# Recognition of a Zobellviridae coil-containing protein by an antibody Fv

A glutamate on a loop of the target, a coil-containing protein from an unclassified member of the Zobellviridae, accepts hydrogen bonds from both CDR-H1 and CDR-H2 of the starting antibody. All structures and binding outcomes here are inferred by computation; none has been observed.

Target sequence: MATSKITMAHAQGISGYDANGVRFGVFHGQIVDLKKTPSGCNIILETGEKISMDMCFNRLGKILKDTRGQ

Starting Fv: VH: EVQLVQSGGDLVQPGGSLRLSCAVSGFTFSSYSMTWVRQAPGRGLEWVSLITTASVTYYADSVKGRFTISRDNSKNTLYLQMNSLRVEDTAVYYCARRLRLFSPRGNGGYWGQGTLVTVSS VL: DIQMTQSPSALSASVGDRVTITCQASQDILTFLNWYQQKPGKAPKLLIYDASKLETGVPSRFSGGGSGTDFTFTISSLQPEDIATYYCHQGVSAEETFGQGTKVELK

This is the structural model for those sequences.
Amino acid sequence: MATSKITMAHAQGISGYDANGVRFGVFHGQIVDLKKTPSGCNIILETGEKISMDMCFNRLGKILKDTRGQ
Amino acid sequence: EVQLVQSGGDLVQPGGSLRLSCAVSGFTFSSYSMTWVRQAPGRGLEWVSLITTASVTYYADSVKGRFTISRDNSKNTLYLQMNSLRVEDTAVYYCARRLRLFSPRGNGGYWGQGTLVTVSS
Amino acid sequence: DIQMTQSPSALSASVGDRVTITCQASQDILTFLNWYQQKPGKAPKLLIYDASKLETGVPSRFSGGGSGTDFTFTISSLQPEDIATYYCHQGVSAEETFGQGTKVELK
Repeated sequence: MATSKITMAHAQGISGYDANGVRFGVFHGQIVDLKKTPSGCNIILETGEKISMDMCFNRLGKILKDTRGQ
Repeated sequence: EVQLVQSGGDLVQPGGSLRLSCAVSGFTFSSYSMTWVRQAPGRGLEWVSLITTASVTYYADSVKGRFTISRDNSKNTLYLQMNSLRVEDTAVYYCARRLRLFSPRGNGGYWGQGTLVTVSS
Repeated sequence: DIQMTQSPSALSASVGDRVTITCQASQDILTFLNWYQQKPGKAPKLLIYDASKLETGVPSRFSGGGSGTDFTFTISSLQPEDIATYYCHQGVSAEETFGQGTKVELK
């Protein structure tokens, strides 16, 4: 199984690969919820869509906060 | 200037229905998630509902199945349809723009002035 | 759901006193914590967002701190206009939650 990762982070959003190796890109403004899970966290979008990450909640949350609105 | 202008509060009997409105100006309404928050007399703030920019909805357990949040982006208006009202739904209801999780600096909290809903026989 | 517990529920203080209110989250919420002020008959007013950042126009006597599960809100020198109820709030979850409130009164 592919390990999730962030490949690009900038003021408007992030892109990378989810826990299943699927490419994604999201703007910070699309995110409605960040849910901690036993295996990492889920990014929940305004559409109800979910990006499953096997990255630690604190690490992902910090990346998102550090790259927002500069 | 940002304004959230509320209307629709009333005195209703238990089992009745009421529709609250929140007319928005001063920001791009369609770009923000919106919330309802209520406050029973002498009590604290209680989150009620959220609607996303894609009209995905979330509800507090205490109101699920009875309340429906909706939005009309062409009219810049947020609604709360309240059915099967109970005495414990008596509160001042506020509409608010949800703070974005990862918002740019300088974004303010914007709330309506509140509208009183009284459920009593 | 994420529960928010404030302490104390009420306090009395004199003008010029330092006032401290604490808030504890039932799970780690990083710095996704806000502080609101509410005066009787008025809508809540956002004072602090992201745990420690002052909202535009908020006096510098207000401050916030903490991360994870334990947060503090401080008024460095209480003014008469600061008499209000203060709420902590988390919005990291779609199901947002508020603390039960802390009423600040003049002694």

That glutamate is Glu46. The site also includes a strand from Val32 to Lys35 and a helical face from Phe57 to Arg68. Numbering is sequential along each chain; antibody residues are marked VH or VL, and unmarked residues are the target's. Each mutant is built on and compared with the template, the best design so far.

## 1. VL Asp28

VL aspartate 28, a CDR-L1 residue hydrogen-bonded to Asn58, changes to glutamate. Predicted affinity is higher than the starting design's, and this mutant becomes the template.

The longer side chain trades the hydrogen bond for packing on Phe57 and Asn58, so extra reach may be what helps. Arg68 loses both its salt bridge to VL Asp50 and a repulsive neighbour, VL Lys53.

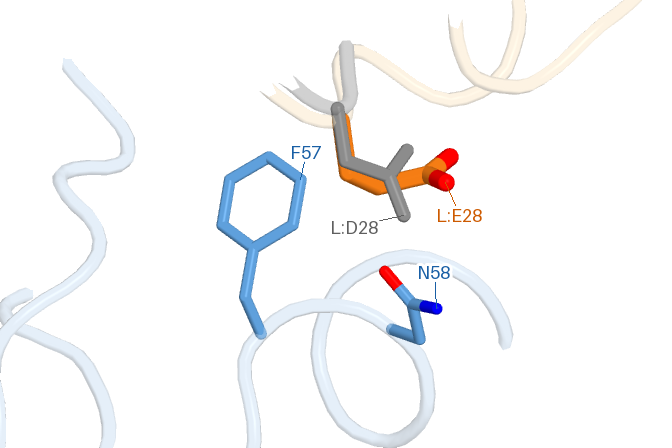
VL aspartate 28 to glutamate beside Phe57 and Asn58, with the old side chain gray, the new one orange and target residues blue. Dashes in these pictures mark polar contacts in a single prediction; the text follows the consensus of the predictions, so the two can differ.

## 2. VH Arg98

The swap is VH arginine 98 to phenylalanine, in CDR-H3. The arginine packs on Val32 and hydrogen-bonds to its backbone. Binding is predicted to weaken sharply.

No reliable pose emerges. A phenyl ring cannot supply that hydrogen bond, a likely cause.

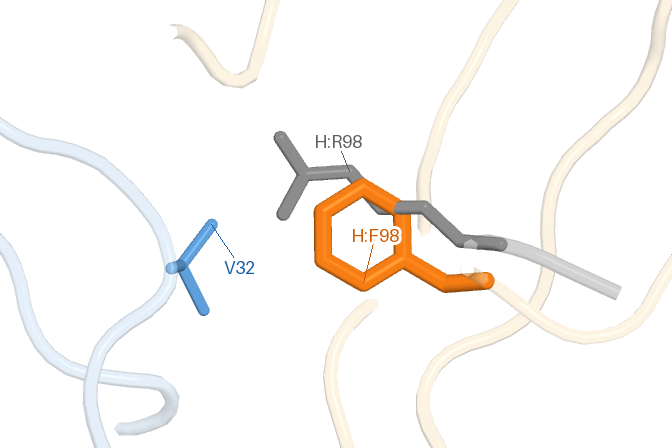
VH arginine 98 to phenylalanine, with Val32.

## 3. VH Phe102

VH phenylalanine 102 changes to tyrosine. This CDR-H3 ring lies against His28, Ile31, Leu64, Lys65 and Arg68, and its backbone hydrogen-bonds to Arg68. The tyrosine form is expected to perform far worse than the template.

Its placement is uncertain. The added hydroxyl may be hard to accommodate among largely nonpolar contacts.

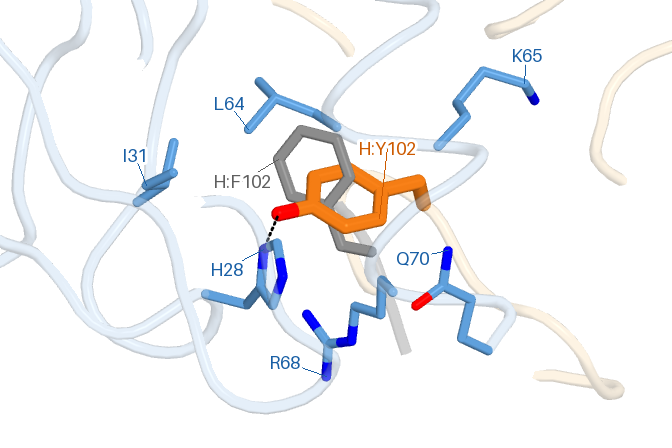
VH phenylalanine 102 to tyrosine, with His28, Ile31, Leu64, Lys65 and Arg68.

## 4. VH Ala54 and VL Lys53

This mutant combines VH alanine 54 to threonine with VL lysine 53 to glutamine. The alanine rests on Thr47; the lysine only grazes Gln70. The complex is predicted to be much looser than the template's.

The model finds no convincing arrangement. Branching beside Thr47 could crowd CDR-H2, but the two effects cannot be separated.

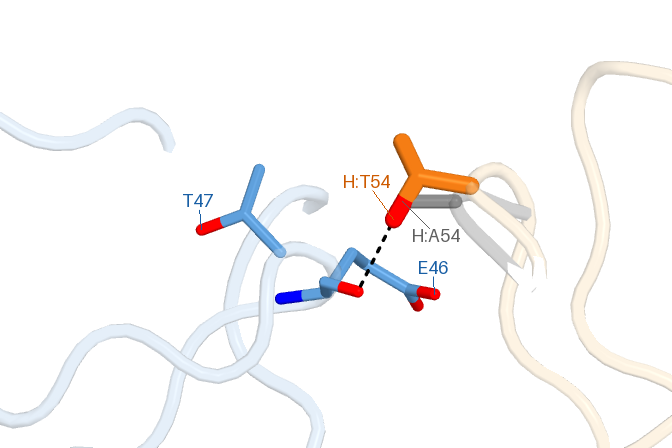
VH alanine 54 to threonine, with Glu46 and Thr47.

## 5. VH Ser33 and Phe102

VH serine 33 to alanine accompanies VH phenylalanine 102 to serine. The CDR-H1 serine hydrogen-bonds to Glu46, and the ring packs between Ile31 and the helix. Computed affinity falls far below the template's.

No dependable pose results. Losing either the hydroxyl or the broad nonpolar surface could be responsible.

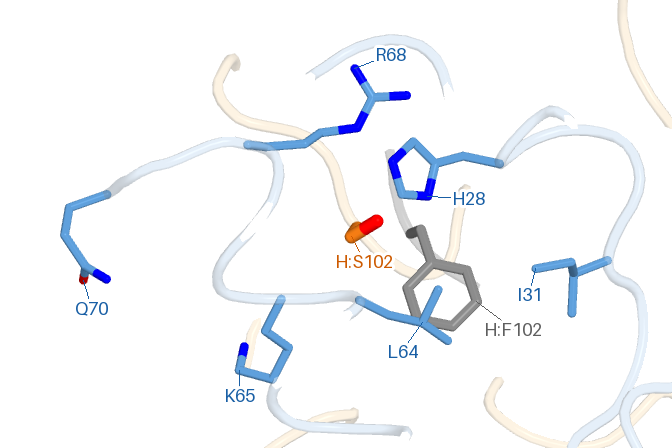
VH phenylalanine 102 to serine, with His28, Ile31, Leu64, Lys65 and Arg68.

## 6. VH Tyr58

VH tyrosine 58, in CDR-H2, brushes Val32 and Ile44 and changes to arginine. The prediction is greatly weakened binding.

The antibody cannot be placed with confidence. Such light contacts explain little, though a charge may suit these hydrophobic neighbours poorly.

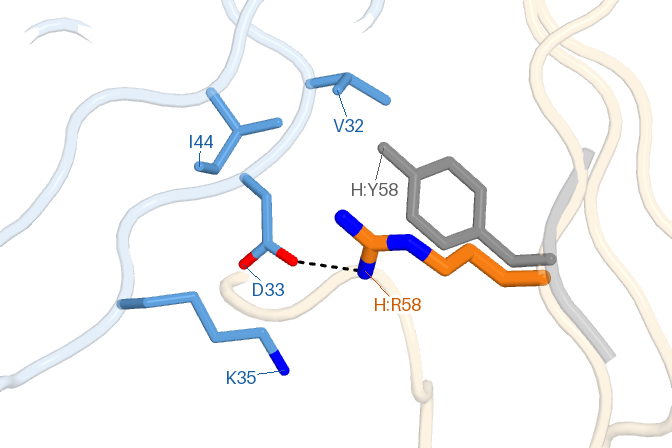
VH tyrosine 58 to arginine, with Val32, Asp33, Lys35 and Ile44.

## 7. VH Phe102 and VL Val92

VH phenylalanine 102 to tyrosine, at the ring between Ile31 and the helix, joins VL valine 92 to leucine. The CDR-L3 valine packs on Phe57 and forms a backbone-to-backbone hydrogen bond with Leu34. In the model, this form performs worse than the template.

VH Tyr102 keeps His28, Ile31 and Leu64 but loses Lys65 and Arg68. VL Leu92 gives up the backbone bond and touches the target only lightly. The setback is milder than with tyrosine alone, hinting that leucine compensates.

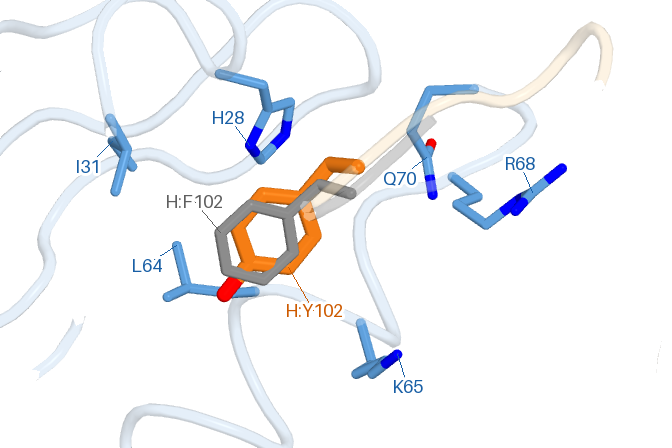
VH phenylalanine 102 to tyrosine, with His28, Ile31, Leu64, Lys65 and Arg68.

## 8. VH Pro104 and VL Val92

VH proline 104 to serine is paired with VL valine 92 to leucine. The CDR-H3 proline skims Gln70, while the valine engages Leu34 and Phe57. The complex is predicted to be tighter, and both swaps enter the template.

Neither new residue makes much contact, but VH Leu101 now packs on Ile31 and VL Ser93 hydrogen-bonds to Lys35. The loops may settle differently; neither swap can be credited alone.

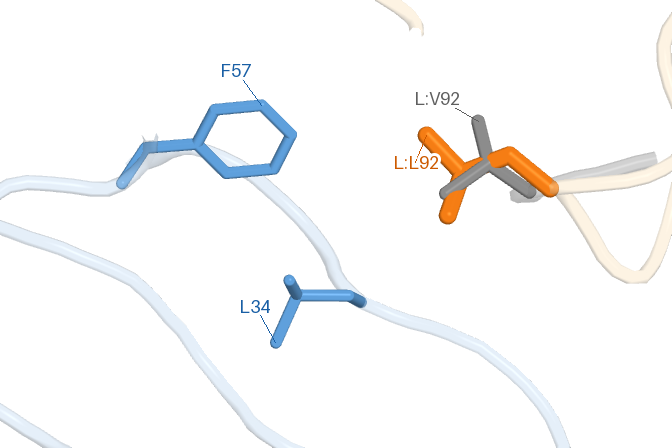
VL valine 92 to leucine, with Leu34 and Phe57.

## 9. VH Phe102

On the new template, VH phenylalanine 102 changes to tyrosine; the original ring still meets His28, Ile31, Leu64, Lys65 and Arg68. Predicted affinity is much lower.

The tyrosine loses Lys65, and VH Leu101 slips off Val32. The hydroxyl may displace the ring and its neighbour together.

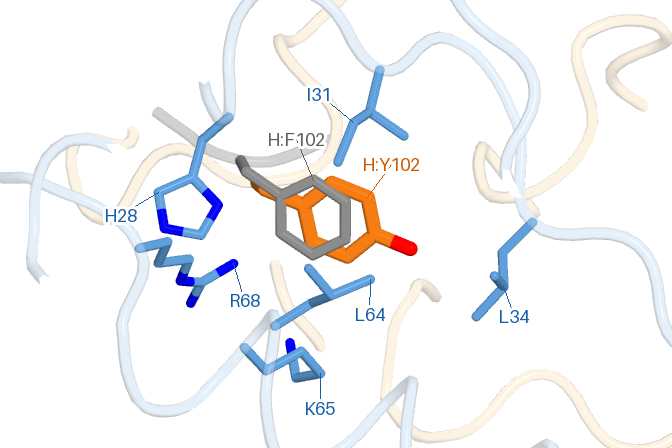
VH phenylalanine 102 to tyrosine, with Ile31, Leu64, Lys65 and Arg68.

## 10. VH Thr52

The swap is VH threonine 52 to arginine. This CDR-H2 threonine packs on Glu46 and hydrogen-bonds to its backbone. Binding is computed to weaken severely.

No credible pose is found. Although opposite charges attract, arginine is probably too long for a position so close to the glutamate's backbone.

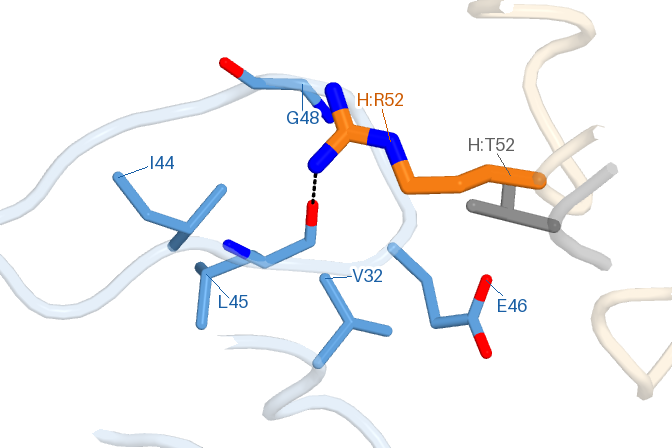
VH threonine 52 to arginine, with Ile44, Leu45, Glu46 and Gly48.

## 11. VH Phe102 and Arg105

VH phenylalanine 102 to tyrosine comes with VH arginine 105 to valine. The ring spans Ile31 and the helix; the arginine scarcely reaches Gln70. This form is expected to fare far worse than the template.

VH Tyr102 loses Lys65 and Arg68, and VH Val105 makes no lasting contact. VL Glu95 pairs with Lys35 but approaches the like-charged Asp33. Tyrosine alone could account for the decline, leaving the valine's effect unknown.

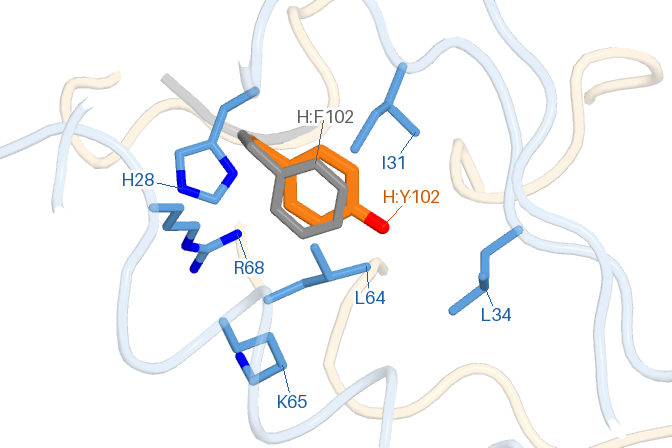
VH phenylalanine 102 to tyrosine, with Ile31, Leu64, Lys65 and Arg68.

## 12. VH Thr52

VH threonine 52 to lysine replaces the residue that grips the Glu46 backbone. The modelled complex is much looser than the template's.

Like arginine, lysine yields no trustworthy pose, suggesting that a compact hydroxyl matters more here than complementary charge.

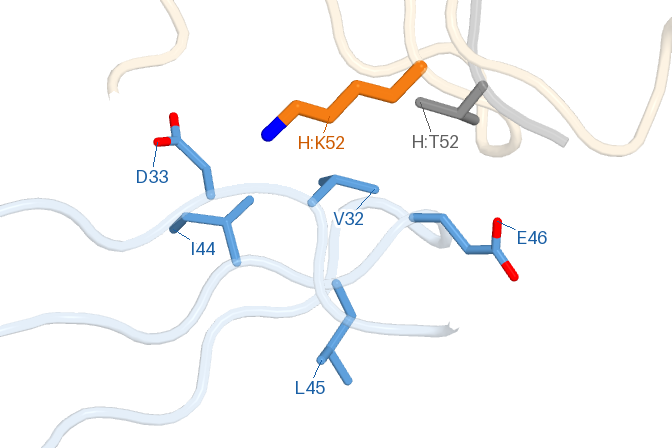
VH threonine 52 to lysine, with Ile44, Leu45 and Glu46.

## 13. VH Arg98 and Arg105

This mutant carries VH arginine 98 to tryptophan and VH arginine 105 to asparagine. The first arginine packs on and hydrogen-bonds to Val32; the second grazes Gln70. Predicted affinity drops steeply.

VH Trp98 retains the packing without the hydrogen bond, and VH Asn105 remains peripheral. Together with the phenylalanine mutant, this points toward the lost bond, although the second swap may contribute.

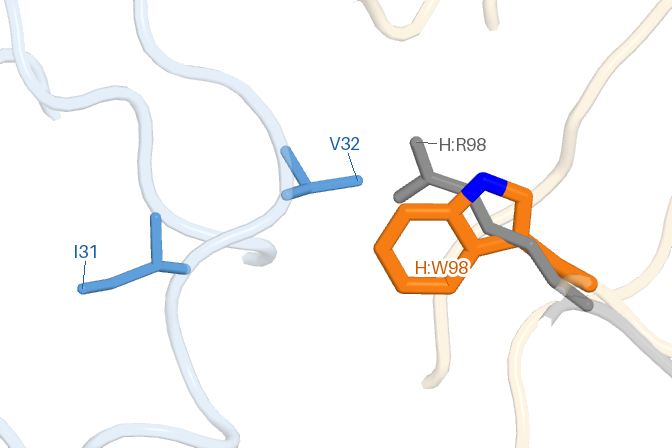
VH arginine 98 to tryptophan, with Ile31 and Val32.

## 14. VL Leu30

VL leucine 30, which lies on Phe57, Asn58 and Gly61 from CDR-L1, changes to tryptophan. The prediction is much weaker binding.

Tryptophan keeps those partners and adds Leu34, so the contacts do not explain the loss. Its rigid bulk may fit poorly against the helix.

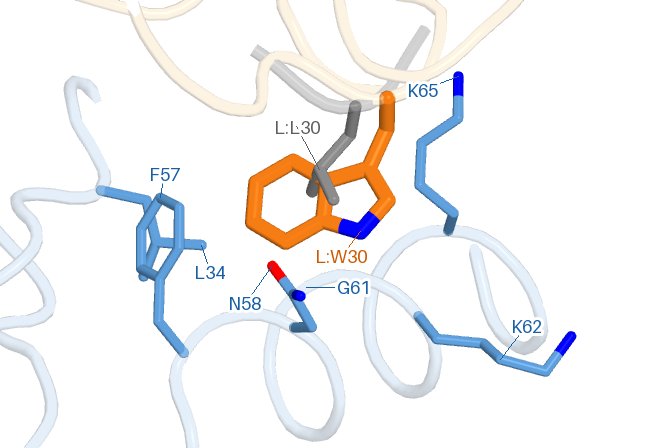
VL leucine 30 to tryptophan, with Leu34, Phe57, Asn58 and Gly61.

## 15. VH Leu101

The swap is VH leucine 101 to methionine, where CDR-H3 packs on Ile31, Val32 and Asp33. The methionine form is predicted to outperform the template and takes its place.

The partners are unchanged, while VL Leu92 gains packing on Phe57 and VL Ser93 a hydrogen bond to Asp33. A flexible, unbranched chain may follow the strand more comfortably and let CDR-L3 settle.

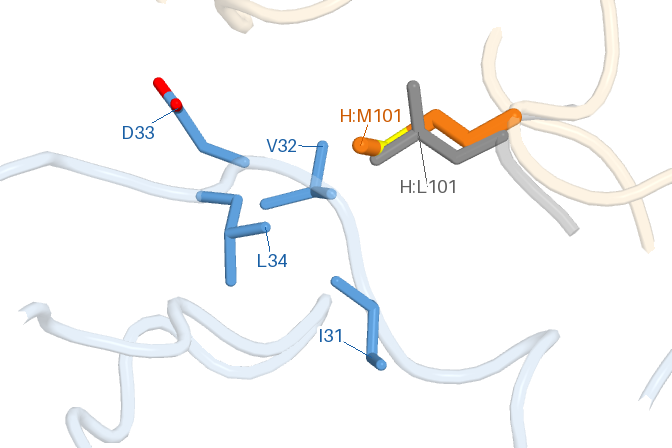
VH leucine 101 to methionine, with Ile31, Val32 and Asp33.

## 16. VH Phe102

VH phenylalanine 102 changes to tyrosine, now beside VH Met101; the phenylalanine has the same partners as before. The complex is expected to be far looser.

The ring loses His28 and Lys65, VH Arg98 stops packing on Val32, and VL Phe32 leaves Lys65. The hydroxyl again appears to unsettle its surroundings.

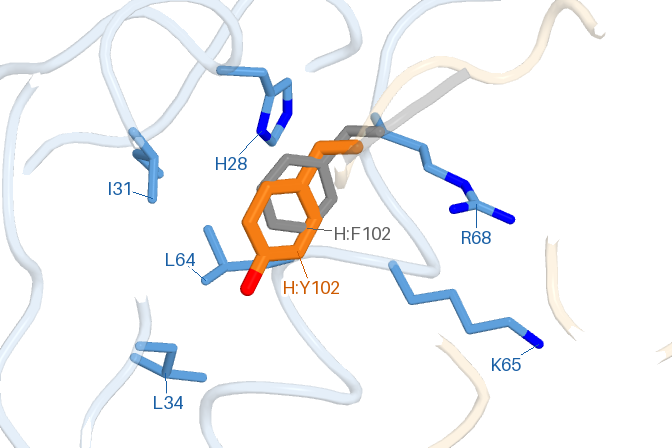
VH phenylalanine 102 to tyrosine, with His28, Ile31, Leu64, Lys65 and Arg68.

## 17. VH Ala54

VH alanine 54, resting on Thr47, changes to leucine. Computed affinity is lower than the template's.

Leucine adds packing on Glu46, and VH Val56 reaches Gly48, so lost contact is not the explanation. Extra bulk may strain the hydrogen bonds around Glu46.

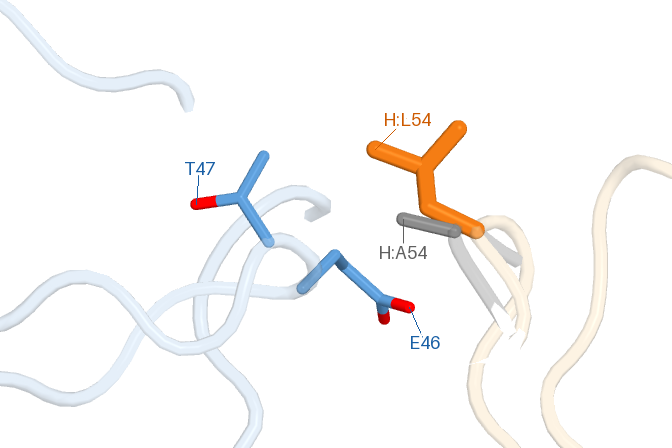
VH alanine 54 to leucine, with Glu46 and Thr47.

## The resulting design

Mutant 15 is the best overall, carrying VH Met101 and Ser104 with VL Glu28 and Leu92. It is predicted to bind far better than the starting Fv, with moderate confidence in the modelled interface.

Final Fv: VH: EVQLVQSGGDLVQPGGSLRLSCAVSGFTFSSYSMTWVRQAPGRGLEWVSLITTASVTYYADSVKGRFTISRDNSKNTLYLQMNSLRVEDTAVYYCARRLRMFSSRGNGGYWGQGTLVTVSS VL: DIQMTQSPSALSASVGDRVTITCQASQEILTFLNWYQQKPGKAPKLLIYDASKLETGVPSRFSGGGSGTDFTFTISSLQPEDIATYYCHQGLSAEETFGQGTKVELK

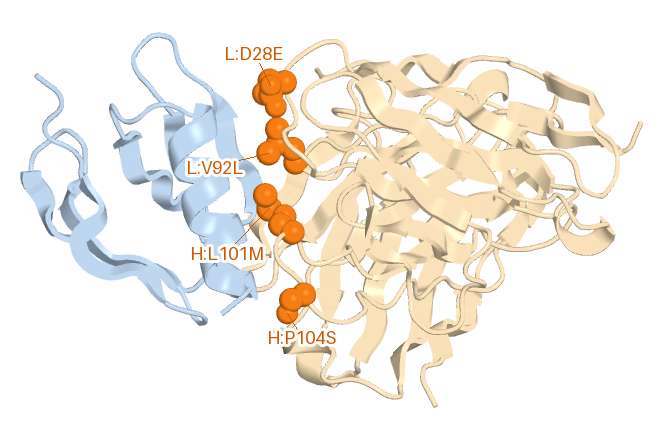
The final complex, with the target pale blue, the antibody pale orange and side chains that differ from the start as orange spheres.

## What the target asks of a binder

Around Glu46, the predictions favor small hydrogen-bonding residues at VH 33, 52 and 53, with alanine at VH 54. Along the strand, they favor VH Arg98 bonded to the Val32 backbone, flexible nonpolar VH Met101, and VL Ser93 and Ala94 bonded to Asp33.

Between Ile31 and the helix, they favor phenylalanine at VH 102. Lys65 is held by VL Thr31, Phe32 and Asp50, although these go untested. Phe57 is covered by VL Glu28, Leu30 and Leu92, the last adopted only together with VH Ser104.

The predictions disfavor tyrosine at VH 102, aromatics at VH 98, long cations at VH 52, arginine at VH 58, and added bulk at VH 54 or VL 30. On this surface, modest changes that preserve the fit fare best in the models, and extra contact alone is no guarantee.